Interviewer: A methionine sits among the strand residues of this site, with small hydrophobic side chains on one hand and serines on the other. The protein is holo-[acyl-carrier-protein] synthase from Deferribacterales, and we start from a helical minibinder of 66 residues.

Target: MLGCDIIETERLKDALERHGDAFVHRILSKCEIDIFRKRNDSITFLAGRFAAKESISKSLGTGIGKISFNEIEILNDNAGAPVVYLCGKLREDIQLSISHSKTCAMAVSIIVR

Starting binder: SSAVEEFMEAVMERAKTLSPDELIRFVDDLADEYLENNEDLTDDEAALIGAARAQFKLVIAYAARN

Here is the predicted structure of the unmutated complex.
């Protein structure tokens, strides 16, 4: 199933200001938090992950129950391509593309079934 | 919503019924329509529509092969 999302980075800045670090921990896995911190709390990184996880959630639909965003883990392989884990399990059937502009992050995903 | 959001939502709706090849053609046709006919489109919005078109085609083509 196809999924997509776009998010303005300003909306995430507003949420971060209102909710603090708890917001980051709701979105990112532990491994992703390490990357986020190494990138100096990059709002661009957070926006890309948020858009990607919204997109993946749309690809999954409602049939598998609720998966929290911090249980969706997006890392990179040696070539830099996204690799998706759901609840600790590698999901090679999920393809993901993430892009950025100055003000937005955008993601498209598909599950090959 | 923005023009990019409208574009993305239209693609998502048509994905329910179109084959991968039909959907890729729809993506291109709709992107061309937005880029040629929407006089209120900023340069940034046009770039986002172009990026979304490329990303949709990439993942849809992948699914068609697998």
């Amino acid at each position: 199933m196809l999924g997509c999302d776009i998010i303005e980075t300003e909306r995430l800045k507003d949420a971060l200001e209102r909710h603090g670090d708890a917001f980051v921990h709701r979105i990112l896995s532990k491994c992703e938090i390490d990357i986020f911190r190494k990138r100096n709390d990059s709002i661009t990184f957070l926006a890309g992950r948020f858009a990607a996880k919204e997109s993946i959630s749309k690809s999954l639909g409602t049939g598998i129950g609720k998966i929290s965003f911090n249980e969706i883990e997006i890392l990179n392989d040696n070539a830099g391509a996204p690799v998706v884990y759901l609840c600790g399990k590698l999901r090679e059937d999920i393809q993901l593309s993430i892009s950025h502009s100055k003000t937005c992050a955008m993601a498209v995903s598909i599950i090959v079934r | 919503s923005s023009a990019v959001e409208e574009f993305m939502e239209a693609v998502m709706e048509r994905a329910k019924t179109l084959s991968p090849d039909e959907l890729i053609r729809f993506v291109d046709d709709l992107a061309d329509e937005y880029l040629e006919n929407n006089e209120d489109l900023t340069d940034d919005e046009a770039a986002l529509i172009g990026a979304a078109r490329a990303q949709f085609k990439l993942v849809i083509a992948y699914a068609a092969r697998n």

How do the two meet?

Designer: Nothing here comes from an assay: the structures and all effects on binding are a model's predictions. Binder helix 1 lies along the target strand from Leu2 to Ile6. Helix 3 crosses that methionine, the target's Met106, and reaches its Ser97, Val108, Ile110 and Gln95. Each variant is compared with the baseline, the best design so far.

Interviewer: What happens with Met8→Tyr/Ile60→Lys, in helices 1 and 3?

Designer: That variant ranks much lower. Met8 lies against the target's Cys4, Asp5, Ile6 and Met106, whereas tyrosine keeps only Ile6 and Met106, and other helix 1 contacts fall away. Lys60 has no steady contact where isoleucine grazed target Leu2. The rigid ring may fit poorly, but either change could be responsible.

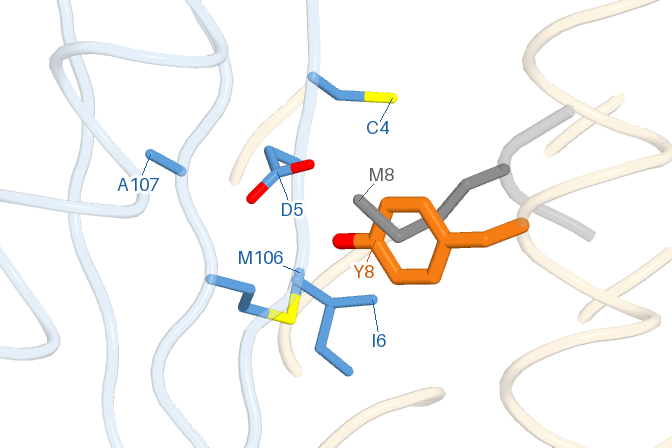
Met8→Tyr beside Cys4, Asp5, Ile6 and Met106, with the old side chain gray, the new one orange and target residues blue. Each close-up shows one of several predicted models, with close polar atoms joined by dashes; the text follows the consensus of the predictions, so the two can differ.

Interviewer: And Glu5→Met/Gln55→Val?

Designer: Predicted binding is greatly reduced, and no pose can be trusted. In the baseline, Glu5 touches target Ile6, while Gln55, in helix 3, hydrogen-bonds to target Ser97 and Ser99. Valine's side chain cannot make those bonds, a plausible cause that this pair doesn't isolate.

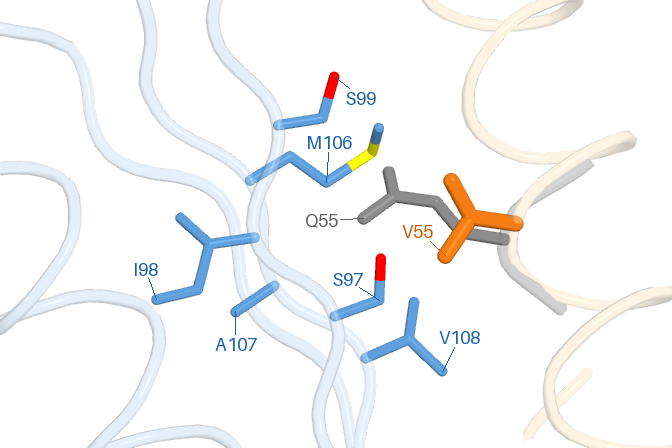
Gln55→Val near the target's Ser97, Ser99 and Val108.

Interviewer: What about Met12→Phe/Leu23→Asn, in helices 1 and 2?

Designer: It is predicted to bind far more weakly. Met12 covers the target's Leu2, Gly3 and Cys4; phenylalanine trades Cys4 for the target's Lys58. Position 23 hardly reaches the target either way. Losing a leucine there might unsettle the binder's own core, but the contacts don't settle the cause.

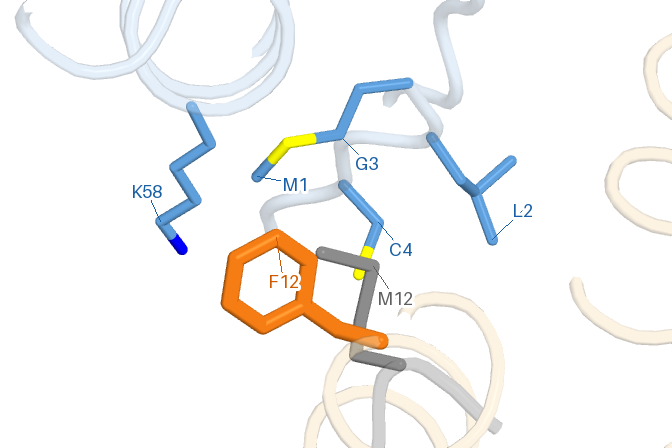
Met12→Phe with target Leu2, Gly3, Cys4 and Lys58.

Interviewer: How does Met12→Arg/Phe56→Leu fare?

Designer: It ranks lower. Arginine keeps target Leu2 and Cys4 but leaves Gly3. In helix 3, Leu56 retains phenylalanine's contacts with target Leu2 and Val108 but loses Cys4. A charge on this largely nonpolar patch and thinner packing could both cost something.

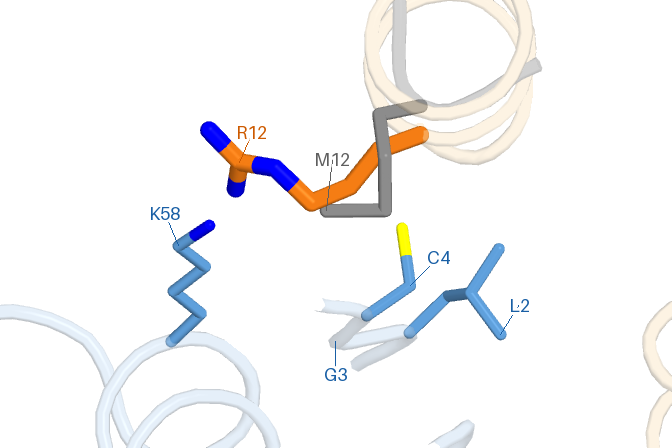
Met12→Arg beside target Leu2, Gly3 and Cys4.

Interviewer: And Val4→Lys, near the start of helix 1?

Designer: Predicted binding is reduced. Lysine still rests on target Ile6, as valine does, but the binder's Glu5 loses its contact there. An isoleucine has nothing to offer a charged group, which may explain it.

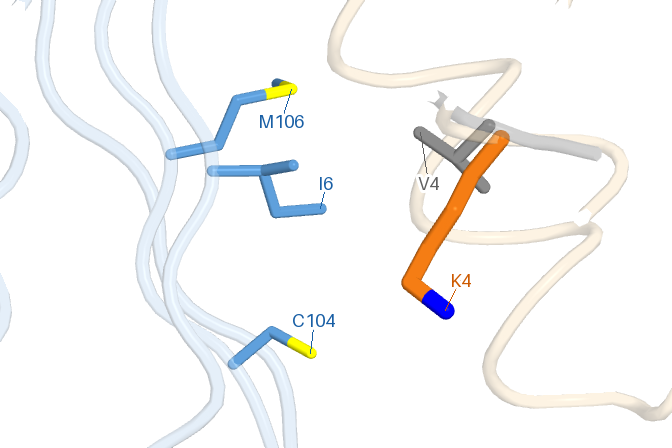
Val4→Lys near target Ile6, Cys104 and Met106.

Interviewer: What does Leu48→Gln do in helix 3?

Designer: This variant ranks higher and becomes the baseline. Leucine packs against the target's Ile6, Cys104 and Met106. Glutamine keeps Met106 and hydrogen-bonds to Ser101, at the start of a target loop. The binder's Asp44 and Gln55 also gain bonds to the backbone of target Lys102 and Met106, respectively. An amide on a nonpolar stem seems to suit this boundary between greasy strand and polar loop.

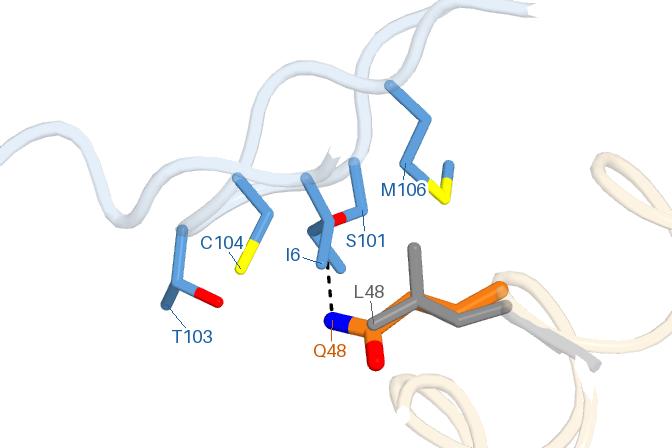
Leu48→Gln among target Ile6, Ser101, Cys104 and Met106.

Interviewer: Then Ala51→Gln, a turn further along?

Designer: Predicted binding is essentially unchanged, so the baseline stays. Glutamine packs against target Ser99 and Met106, which alanine only brushes. However, the binder's Asp44 and Gln48 lose their hydrogen bonds to the loop, so gains and losses may cancel.

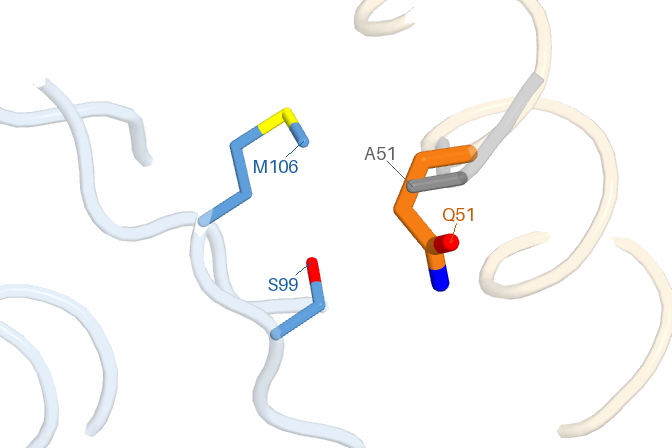
Ala51→Gln beside target Ser99 and Met106.

Interviewer: What about Gln48→Met/Val59→Thr, both in helix 3?

Designer: The pair ranks far lower. Methionine touches target Cys104 and Met106 but gives up the bond to Ser101. Threonine stays on target Val108 and Ile110, bringing a hydroxyl to a hydrophobic spot, and leaves Gln95. Helix 1 sheds several contacts too. Both changes look like mismatches in polarity, though their shares are unknown.

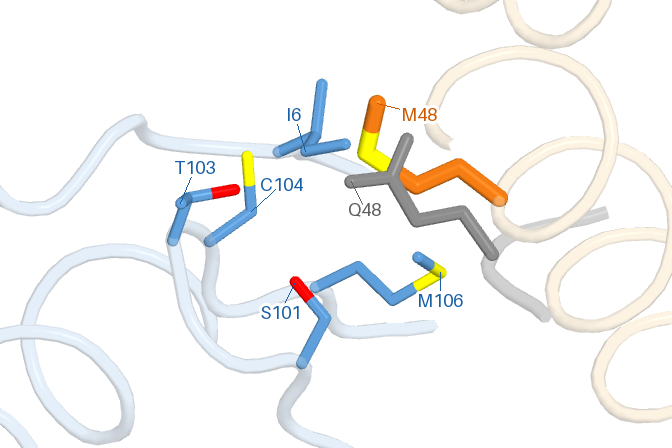
Gln48→Met with target Ser101, Cys104 and Met106.

Interviewer: And Gln55→His by itself?

Designer: It is predicted to bind more weakly. Histidine still hydrogen-bonds to the side chains of target Ser97 and Ser99, but loses glutamine's bonds to the backbone of Ser97 and Met106. The binder's Asp44 also lets go of the loop. I infer that a flexible amide can satisfy backbone groups that the ring cannot.

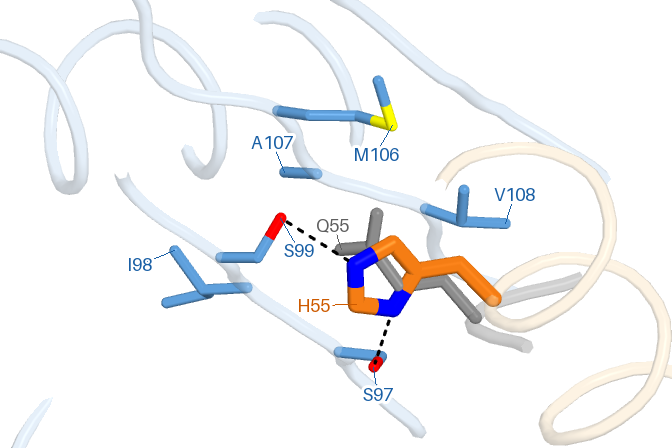
Gln55→His over target Ser97, Ser99, Met106 and Val108.

Interviewer: How about Gln48→Tyr/Val59→Gln?

Designer: Predicted binding is sharply reduced. Tyr48 looks well placed, bonding to target Ser101 and Thr103 and packing on Ile6, Cys104 and Met106. Gln59 gains a bond to target Ser97 but abandons Ile110 and Gln95, and contacts slip in helix 1 and at binder Asp44. New hydrogen bonds may not repay lost packing, although neither change is tested alone.

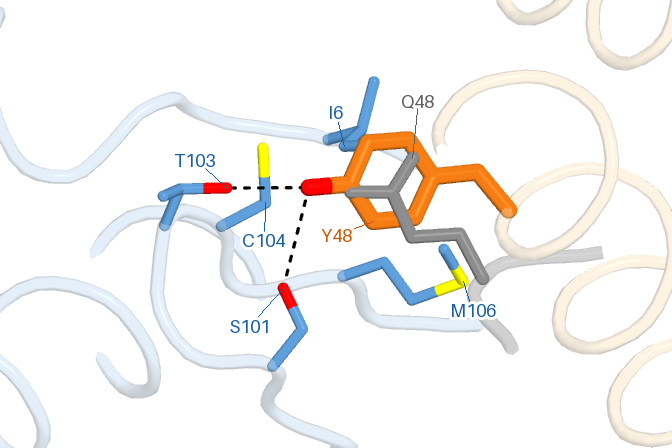
Gln48→Tyr beside target Ile6, Ser101, Thr103, Cys104 and Met106.

Interviewer: What comes of Met8→Asp/Gln55→His?

Designer: It ranks much lower, and the binder adopts a different pose. Asp8 leaves the strands for a salt bridge with target Arg26, while His55 meets the target's Arg26, Ile27, Phe50 and Phe69. Histidine alone stays at the original site, so the move probably reflects putting a carboxylate where methionine supplied hydrophobic packing.

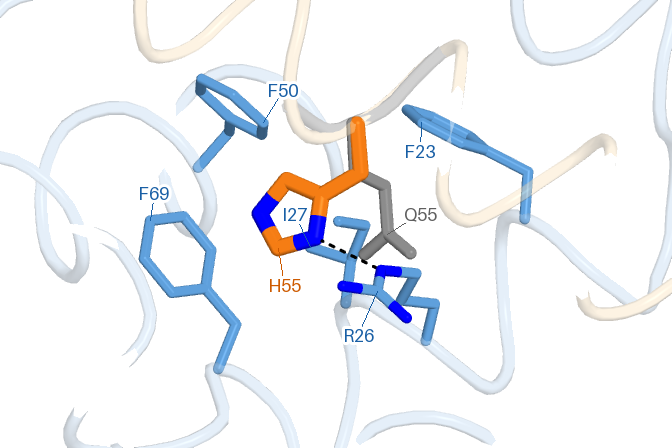
Gln55→His near target Arg26, Ile27, Phe50 and Phe69, with the old binder laid onto the new pose.

Interviewer: And Met12→Ser/Tyr62→His?

Designer: That one ranks lower. Serine bonds to the backbone of target Leu2 but gives up methionine's packing along that strand. Near the end of helix 3, histidine keeps tyrosine's contact with target Gln95 and loses Val112. Binder Asp44 also loses its loop bonds. Both new side chains are smaller, so reduced coverage is a reasonable explanation.

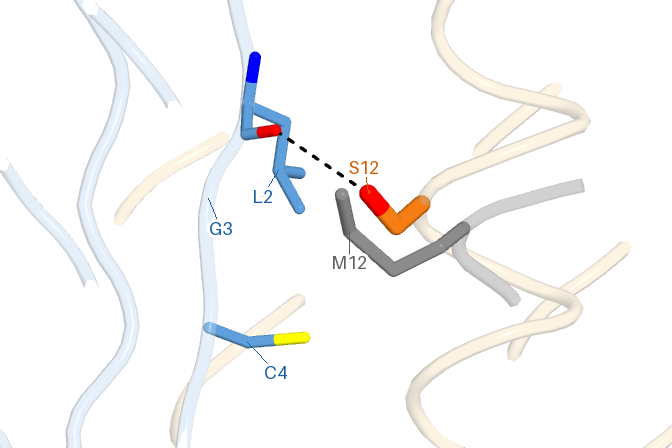
Met12→Ser beside target Leu2, Gly3 and Cys4.

Interviewer: What about Asp44→Glu/Ala47→Tyr, early in helix 3?

Designer: Predicted binding is improved, and both changes carry forward. Aspartate bonds to target Thr103 and the backbone of Lys102. Glutamate, a carbon longer, keeps those, adds Ser101 and the backbone of Thr103, and packs against the loop. Tyr47 rests on target Ser101, where alanine had no steady contact. Extra reach probably helps, but the credit belongs to the pair.

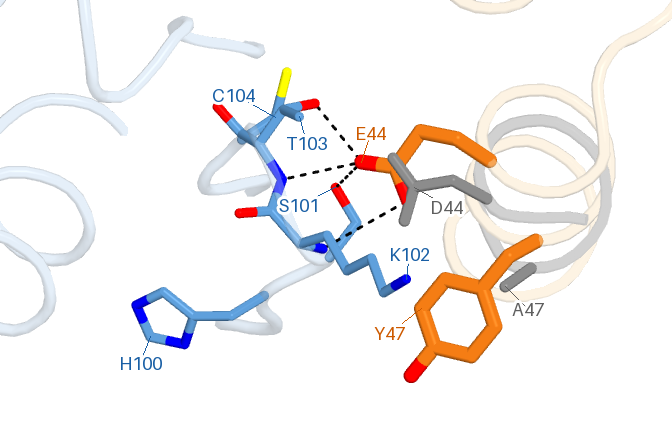
Asp44→Glu/Ala47→Tyr at the target's Ser101, Lys102 and Thr103.

Interviewer: Then Met12→Tyr/Leu58→Phe?

Designer: It ranks about level, and isn't kept. Tyrosine holds target Leu2 and Gly3 but not Cys4. In helix 3, Phe58 packs on target Gln95, where leucine only skimmed Ser97. Those effects may offset each other. It also cautions against blaming an aromatic ring at position 12 for the earlier phenylalanine result.

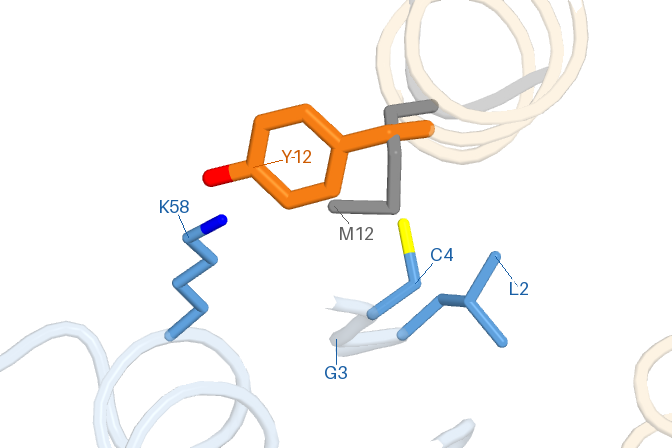
Met12→Tyr with target Leu2, Gly3 and Cys4.

Interviewer: What does Met8→Val do alone?

Designer: The variant is predicted to bind more weakly. Valine keeps target Cys4 and Ile6 but loses Asp5 and Met106, and the binder's Ala15 comes off target Leu2. Being hydrophobic is apparently not enough here. Methionine's length and flexibility seem to matter, and valine's branched shape is also less suited to a helix.

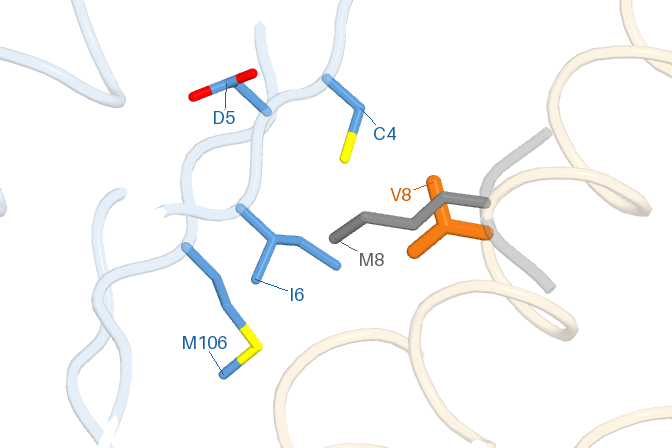
Met8→Val beside target Cys4, Asp5, Ile6 and Met106.

Interviewer: And Val11→Tyr/Glu44→Gln?

Designer: It ranks far lower, with no reliable pose to inspect. In the baseline, Val11 in helix 1 only just reaches target Leu2, and Glu44 bonds along the loop from Ser101 to Thr103. A neutral amide might hold that loop less well, or tyrosine might crowd the interface; I can't tell which.

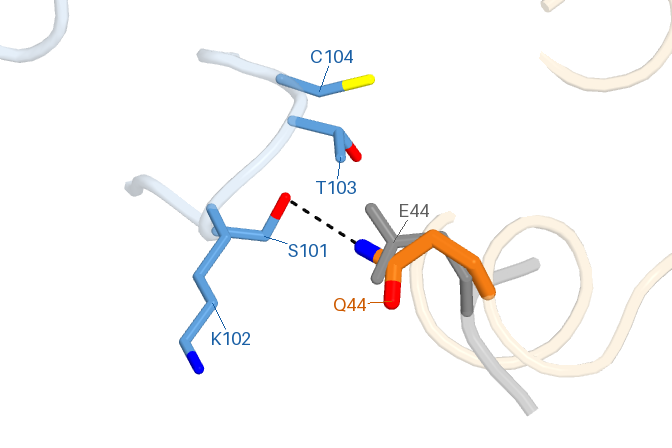
Glu44→Gln near target Ser101, Lys102 and Thr103.

Interviewer: How does Ala52→Leu/Tyr62→Trp fare, both in helix 3?

Designer: It is predicted to bind more tightly and becomes the baseline. Leucine packs on target Met106, where alanine had no steady contact by this stage, while binder Met8 loses its contact with that residue. Tryptophan gives up tyrosine's hydrogen bond to target Gln95, but still covers Gln95 and Val112 and extends to Asp93 and Ile110. Broader packing is the likely benefit, from either change or both.

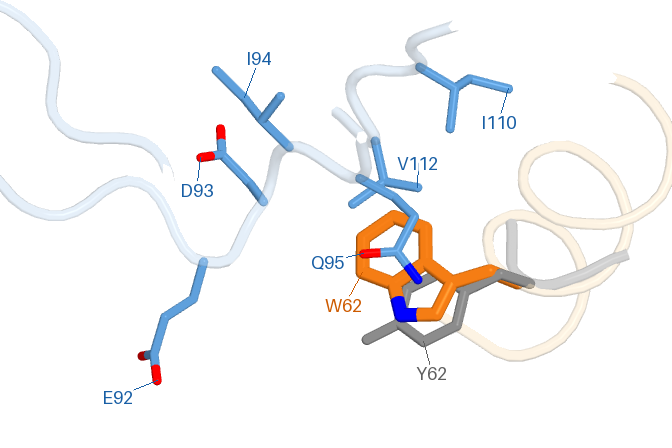
Tyr62→Trp against target Asp93, Gln95, Ile110 and Val112.

Interviewer: What about Val4→Ala?

Designer: Predicted binding is effectively unchanged, and valine stays. In this baseline it only grazes target Ile6, as does alanine, so trimming it probably removes little.

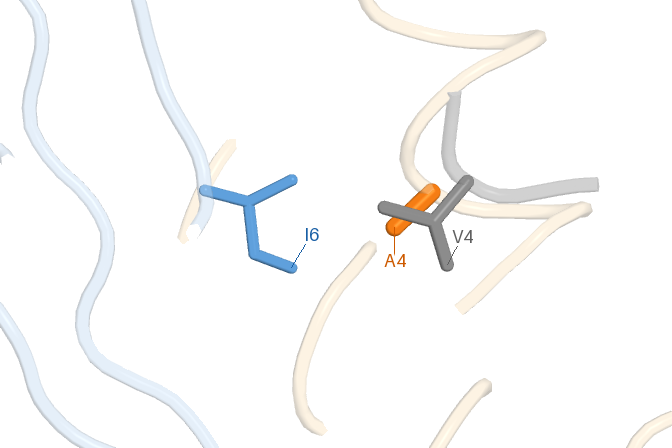
Val4→Ala near target Ile6.

Interviewer: And Glu5→Gln/Met12→Tyr?

Designer: The rank is much the same, so neither change is kept. Position 5 has only marginal contact with target Ile6, charged or neutral. Tyr12 keeps target Leu2 and loses Gly3 and Cys4 without an evident penalty, which suggests methionine's full footprint is dispensable here.

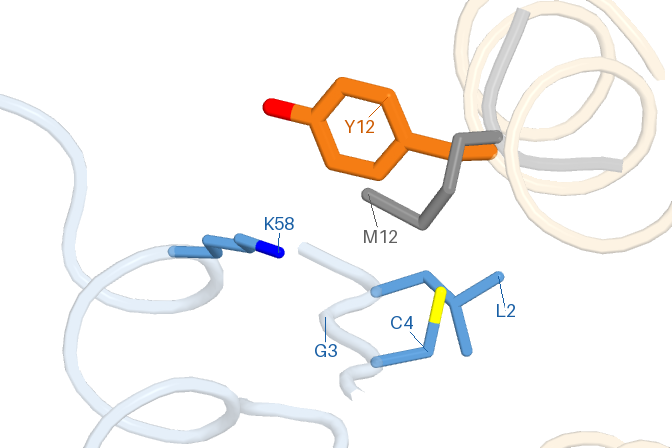
Met12→Tyr near target Leu2, Gly3 and Cys4.

Interviewer: Which design comes out best overall?

Designer: The one carrying Asp44→Glu/Ala47→Tyr/Leu48→Gln/Ala52→Leu/Tyr62→Trp, all in helix 3. It ranks far higher than the start, and its interface is predicted with confidence.

Final binder: SSAVEEFMEAVMERAKTLSPDELIRFVDDLADEYLENNEDLTDEEAYQIGALRAQFKLVIAWAARN

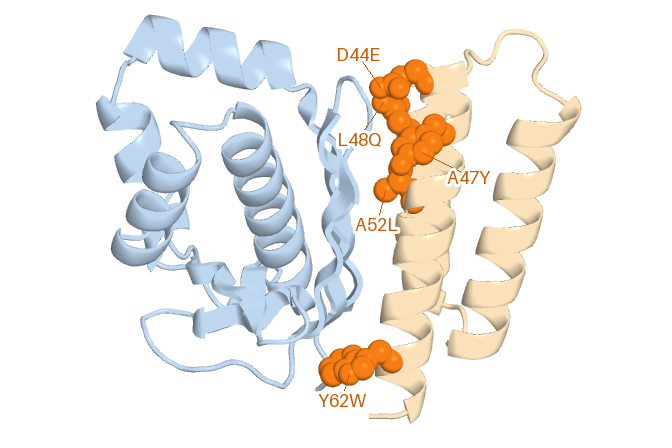
The whole final complex, with the target pale blue, the binder pale orange and side chains that differ from the start as orange spheres.

Interviewer: So what does this target want from a binder?

Designer: The predictions favor a hydrophobic sheet of contacts with precisely placed polar groups. Along the target strand from Leu2 to Ile6, they favor a long, flexible methionine at binder position 8, a sizable side chain such as methionine or tyrosine at 12, and Phe56 alongside. Binder Leu52 covers target Met106, Val59 sits on target Val108 and Ile110, and Trp62 spreads over the edge around target Gln95 and Val112.

For the polar parts, they favor glutamine at binder position 55, bonding to the target's Ser97, Ser99 and strand backbone, and another at 48 for target Ser101. The binder's Glu44, accompanied by Tyr47, holds the target loop through Thr103. Single changes give the clearest evidence, for Met8, Gln48 and Gln55; the other preferences rest on pairs or on contacts.

The predictions argue against lysine at binder position 4, valine at 8 and histidine at 55. With less certainty, they also disfavor a charge or a ring at 8 and polar side chains at 59. Extra contacts count for little when they displace the packing and hydrogen bonds already there.